# A nanobody against the TNase-like domain of SND1

The target is the TNase-like domain of Drosophila melanogaster Staphylococcal nuclease domain-containing protein 1 (SND1).

Target sequence: NPVKAIIEHVRDGSTVRAFLLPDFHYITLMISGIRCPGVKLDADGKPDLSVKVPFADEARYYVETRLLQRDVEIRLESVNNSNFIGTILYPKGNIAESLLREGLAKCVDWSMAVMKTGTDKLRAAERFAKEKRLRQWQD

Starting nanobody, numbered sequentially along the chain: EVQLVESGGGVVQPGGSLRLSCAASGFTFSNFAMSWVRQAPGKGPEWVSAIIANGGSTYYADSVKGRFTISRDNSKNTLYLQMNSLRPEDTALYYCAKDSDGSFGGEYDISSQGTLVTVSS

Folding the sequences together gives this model.
Amino acid sequence: NPVKAIIEHVRDGSTVRAFLLPDFHYITLMISGIRCPGVKLDADGKPDLSVKVPFADEARYYVETRLLQRDVEIRLESVNNSNFIGTILYPKGNIAESLLREGLAKCVDWSMAVMKTGTDKLRAAERFAKEKRLRQWQD
Amino acid sequence: EVQLVESGGGVVQPGGSLRLSCAASGFTFSNFAMSWVRQAPGKGPEWVSAIIANGGSTYYADSVKGRFTISRDNSKNTLYLQMNSLRPEDTALYYCAKDSDGSFGGEYDISSQGTLVTVSS
Repeated sequence: NPVKAIIEHVRDGSTVRAFLLPDFHYITLMISGIRCPGVKLDADGKPDLSVKVPFADEARYYVETRLLQRDVEIRLESVNNSNFIGTILYPKGNIAESLLREGLAKCVDWSMAVMKTGTDKLRAAERFAKEKRLRQWQD
Repeated sequence: EVQLVESGGGVVQPGGSLRLSCAASGFTFSNFAMSWVRQAPGKGPEWVSAIIANGGSTYYADSVKGRFTISRDNSKNTLYLQMNSLRPEDTALYYCAKDSDGSFGGEYDISSQGTLVTVSS
């Protein structure tokens, strides 16, 4: 069942930190089914901030302006070590679908495999962005 | 320089087993999630399985669940795929892939030759 939550921090377009209500458990949540551009990792697995990743800031901003400090619903779908994997539902629907339609995310096969429903809508949104050559699909 | 070298492929009959290995170098293997991806003749790449950096969680495509087992040995910088109950539709070129952006087996950097698995009677 979805739980109410407040998005406290947006790390990148596909990763947020949130308070789960009513107990205010503070979690890191990876958005199910997608990956937005973010930081690249160096050979040791640490963030390589010297690499500028196209659309990373735009994806983060997109999520910030829509979700930051708002009440949302989160459907928790899996746990991966100390990170939760789940769907964020806001007034316009699934934020993952919105990001995909804008060309700000790509579908991720293993992450979609943990979702019980909605994968067809995500693939359709990605196809829309590809056909329109939006952002990450512009060439 | 990141290098991934797959081995262990071959020709087997349906119902048979194979164990694939992937030797990794050029990066700190134990800090990265890894995946197996396959490509059948005339088809696009298909994700098969993923394993997180410490080996604690594994993920499988529905088509291989219950038959394939991914594992890793971080002391040997080696990724494995145990394939049991093989079927003709498992025939493909198999690649290992390193997670390059912290997405736990998301986007694939396939830069190797792969190892061919042929399942035929």

All structures and effects on binding are computed predictions, presumably reasonable guesses, and none has been measured.

## CDR3 and CDR1

The first variant is F27M/F32I/D101V/S103D. The binder's two phenylalanines rest on the target's L41–G45 loop, D101 forms a salt bridge with target R35, and S103 touches target R35 and W110. Predicted binding is lower than for the starting design, our baseline. No reliable pose emerges, so the loss cannot be traced to a contact.

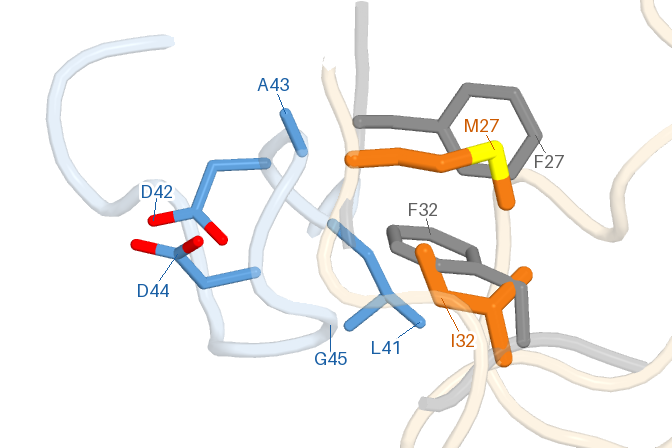
F32I and F27M beside target L41–G45, with old side chains gray, new ones orange and target residues blue. These views use one predicted model apiece and draw its polar contacts as dashes; the text counts only contacts that most of the models share.

D101S/S103G/F104L also changes F104, which lies against target M30 and W110. This binder is predicted to hold the target less well than the baseline. Its placement is uncertain, and no single edit can be blamed.

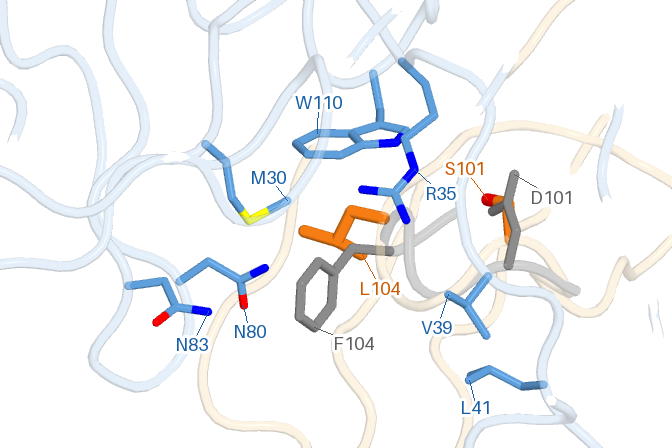
F104L and D101S with target M30, R35, L41 and W110.

F32I/G105F/G106E/Y108H replaces F32 on the target loop, two glycines that graze target W110, and a tyrosine hydrogen-bonded to target D109. Relative to the baseline, modelled binding deteriorates. The pose is again unreliable; losing both glycines may restrict how CDR3 bends.

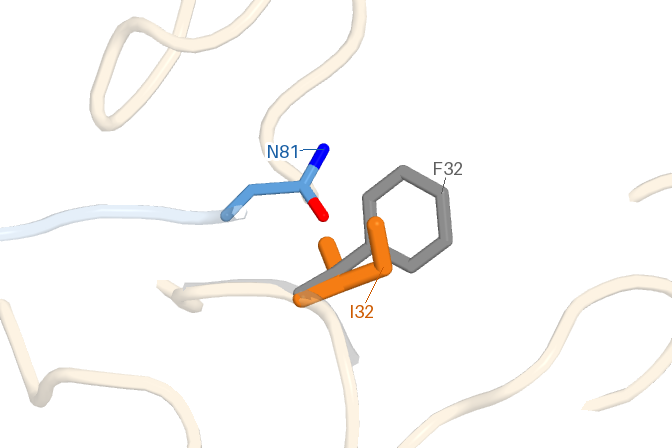
F32I with target N81, the old binder superposed on the new pose.

In N31S/N54D/S103D, the old N31 hydrogen-bonds to the backbone of target D44, N54 brushes target N81, and S103 meets target R35 and W110. The combination is predicted to be neutral. S31 keeps the bond and D103 finds target N81, while S100 loses its backbone bond to target L41, so gains and losses may cancel.

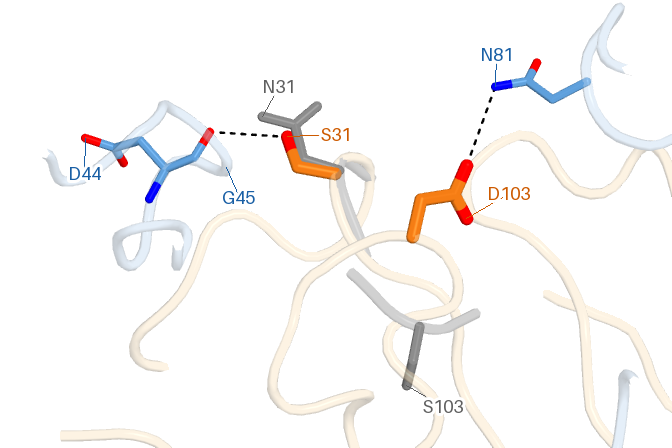
S103D and N31S with target D44, G45 and N81, the old binder superposed on the new pose.

F104L alone removes the ring lying on target M30 and W110. Computed binding is slightly lower. The leucine instead contacts target R35, including through a backbone hydrogen bond, and binder F32 and S100 lose contacts with target L41. In this CDR3, the ring probably seats the loop a little better.

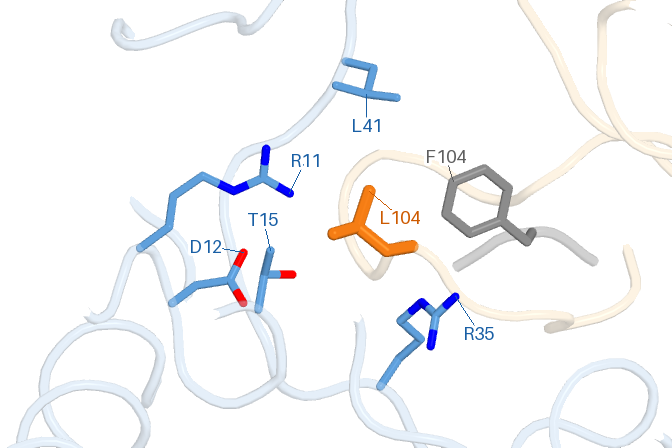
F104L with target R11, R35 and L41, the old binder superposed on the new pose.

## CDR2 beside target N80 and N81

N54D puts a charge on a residue that only skims target N81. The variant is expected to bind as well as the baseline. The aspartate stays equally peripheral, which probably explains the indifference.

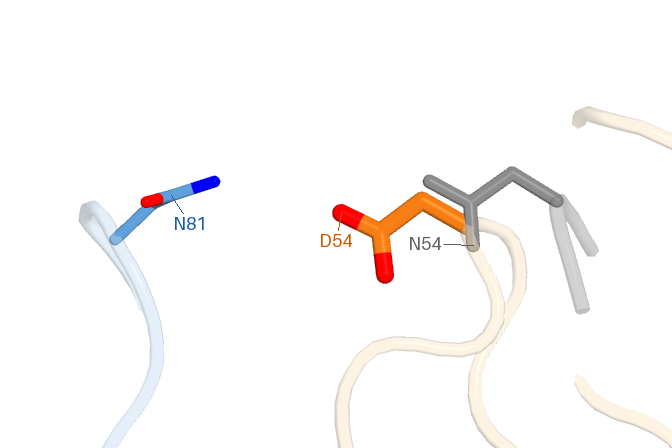
N54D beside target N81.

I52F enlarges a side chain that scarcely reaches target N80 and N81. Predicted binding improves, and this variant becomes the baseline. F52 lies against target N80 and W110, suggesting that the broad ring spans a gap that isoleucine leaves open.

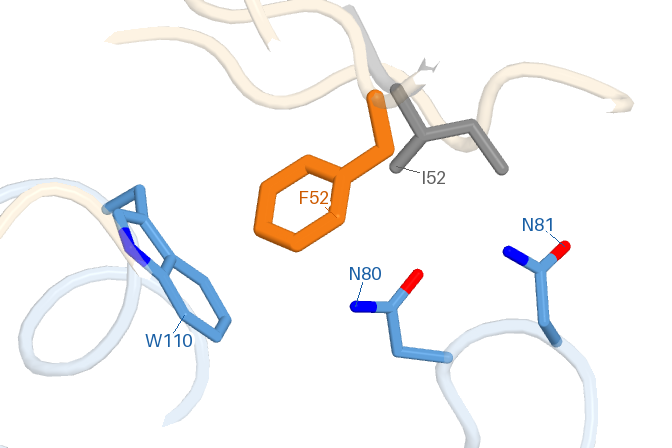
I52F with target N80, N81 and W110.

## Target D44 and the surface around W110

With F52 in place, N31S shortens the residue bonded to the backbone of target D44. The edit is computed to be neutral. Serine makes the same bond, so a small polar group seems sufficient.

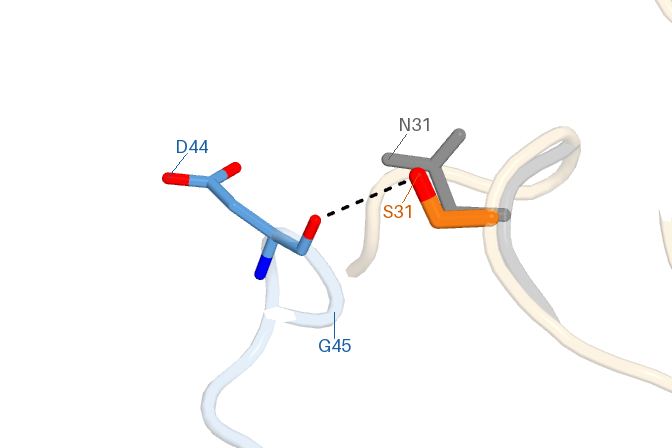
N31S beside target D44 and G45.

N31S/S103E/F104L adds edits at S103, against target R35, and F104, against target W110. Predicted binding holds steady. E103 forms a salt bridge with target R35 and L104 stays on target W110, but the new charge pair brings no evident net benefit.

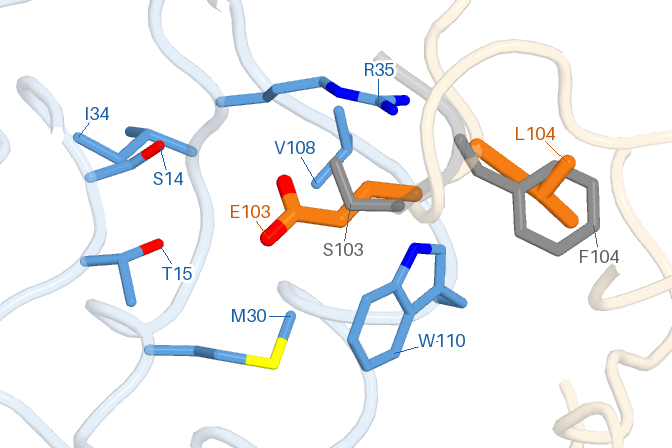
S103E and F104L with target M30, R35 and W110.

F29L/F52I/T58S/F104G takes the F52 and F104 rings off target W110; F29 and T58 have no lasting target contact. This binder is predicted to stick as well as the baseline. I52 still reaches target W110, G104 bonds to it through the backbone, and N54 gains bonds to target N80. These may compensate, so the advantage of F52 appears to depend on context.

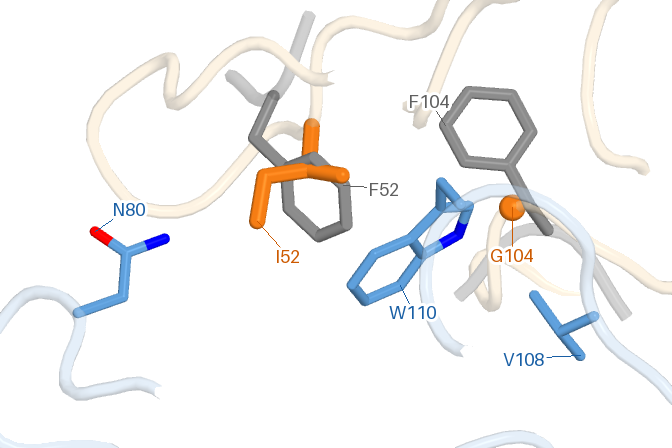
F52I and F104G with target N80, V108 and W110.

S100K/S103V/G105S alters S100, paired backbone to backbone with target L41, S103 on target R35, and G105, lightly touching target V108. Modelled binding deteriorates sharply. No trustworthy pose remains, though a lysine could plausibly be unwelcome near the target's positive R35 and K40.

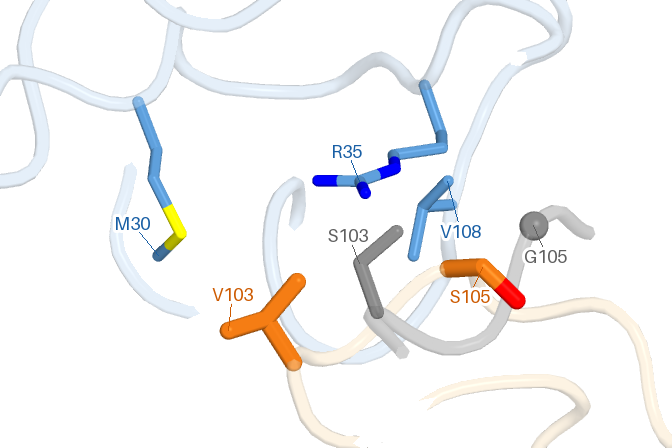
G105S and S103V with target M30, R35 and V108.

## CDR2 along target S78–N83

S57N replaces a serine hydrogen-bonded to target N80. It is a predicted loss for binding. N57 bonds to both target S78 and N80, but the binder shifts, Y59 leaves target W110, and S100 loses its bond to target L41. The larger side chain seems to gain its bond at the expense of the overall fit.

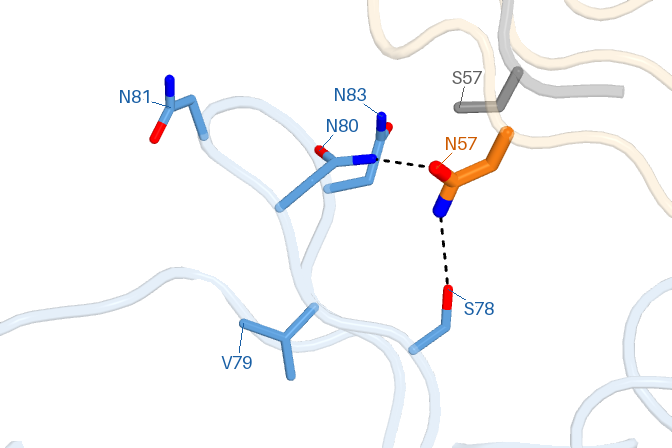
S57N with target S78, N80 and N83.

## The loops facing target R35, K40 and L41

N31S/N54D/S103E changes residues that hydrogen-bond to target D44, N81 and W110, respectively. Predicted binding is higher, and all three edits join F52 in the baseline. The new residues make only glancing contacts, while G105 gains a backbone bond to target R35 and T28 resettles on target A43 and D44. The contacts do not readily explain the gain, though added negative charge may suit the basic residues nearby.

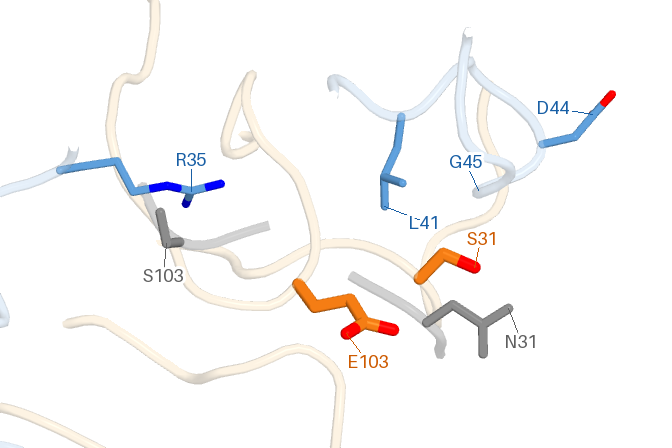
N31S and S103E with target R35, L41, D44 and G45.

In S100K/D101S/G105S, the old S100 grazes target K40, D101 forms a salt bridge with that lysine, and the G105 backbone bonds to target R35. The variant is expected to bind far worse than the baseline. The bridge and the bond both disappear, and the replacements hardly reach the target. Adding a positive charge while removing a negative one probably suits this basic patch poorly.

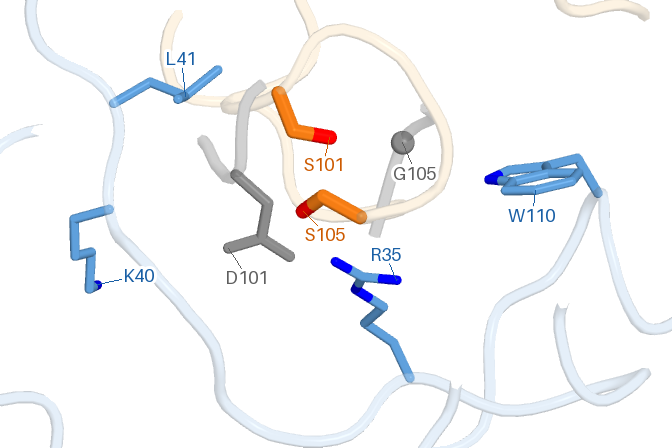
D101S and G105S with target R35, K40, L41 and W110.

S31D/T58H/Y59F/D101Y changes two marginal residues, S31 and T58, along with D101, the partner of target K40, and Y59, which bonds to target N80 and covers target I85, W110 and V114. Computed binding deteriorates. D31 meets target G45 and Y101 spreads over target R35 and G38–K40, but F59 keeps only target W110 and V114. The missing hydroxyl and salt bridge may outweigh the new packing.

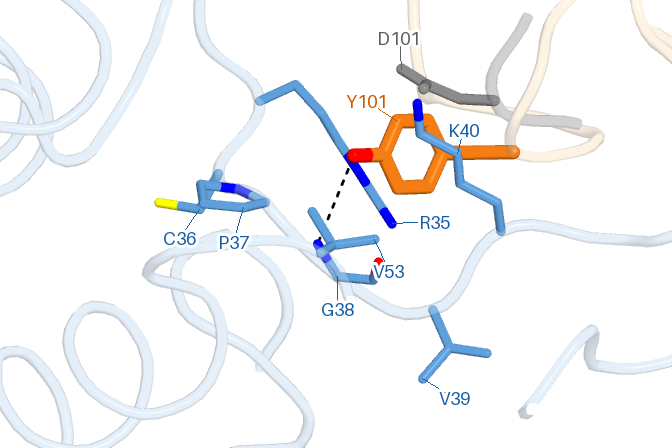
D101Y with target R35, G38, V39 and K40.

D101S/G102S/F104L/G105S edits D101, paired with target K40, G102, brushing target L41, F104, on target M30 and W110, and G105, bonded to target R35. It is a predicted gain and becomes the baseline. L104 nestles against target W110 and keeps the backbone bond, while the serines touch the target only lightly. S100 regains its bond to target L41, E103 pairs with target R11, and the T58 backbone bonds to target N80. D101S and G105S also occur in a much weaker-ranking variant, so the benefit probably comes from CDR3 resettling as a whole.

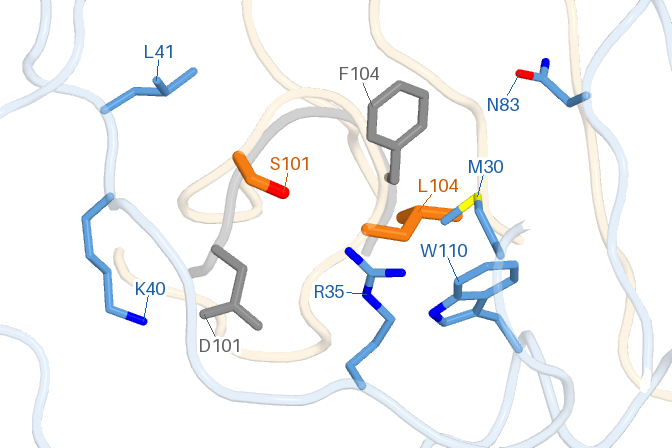
F104L and D101S with target M30, K40, L41 and W110.

## The whole interface

The best design carries N31S/I52F/N54D/D101S/G102S/S103E/F104L/G105S. It is predicted to bind far better than the start, with a confidently modelled interface.

Final sequence: EVQLVESGGGVVQPGGSLRLSCAASGFTFSSFAMSWVRQAPGKGPEWVSAIFADGGSTYYADSVKGRFTISRDNSKNTLYLQMNSLRPEDTALYYCAKDSSSELSGEYDISSQGTLVTVSS

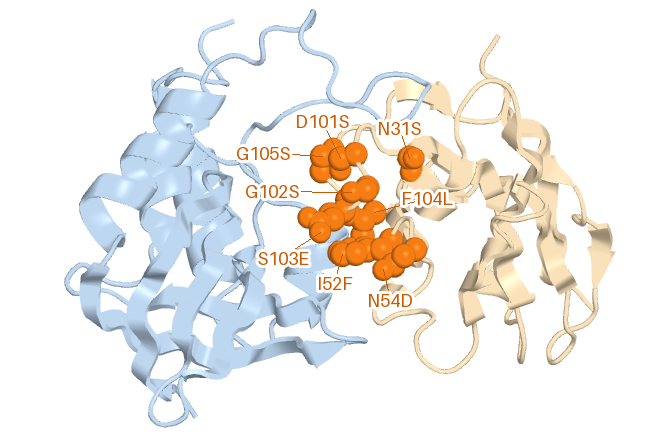
The final complex, target pale blue and binder pale orange, with side chains that differ from the start as orange spheres.

The predictions favor hydrophobic side chains around target W110, supplied by binder W47, Y59 and L104, with an aromatic F52 nearby on target M30 and N83. Position 104 accepts phenylalanine, leucine or even glycine, depending on the accompanying edits.

On the target's L41–G45 loop, they favor keeping the binder's F27 and F32 rings and the backbone pairings of T28 and S100. A small polar S57 suits target N80, and an acidic E103 can pair with target R11 or R35. Binder positions 31 and 54 tolerate modest polar substitutions, and the salt bridge from 101 is dispensable in a suitable CDR3.

They argue against asparagine at binder position 57, and probably against lysine at 100, which appears in both large losses although never alone. They also discourage judging an edit by its own new contacts, since the fit elsewhere can pay for them.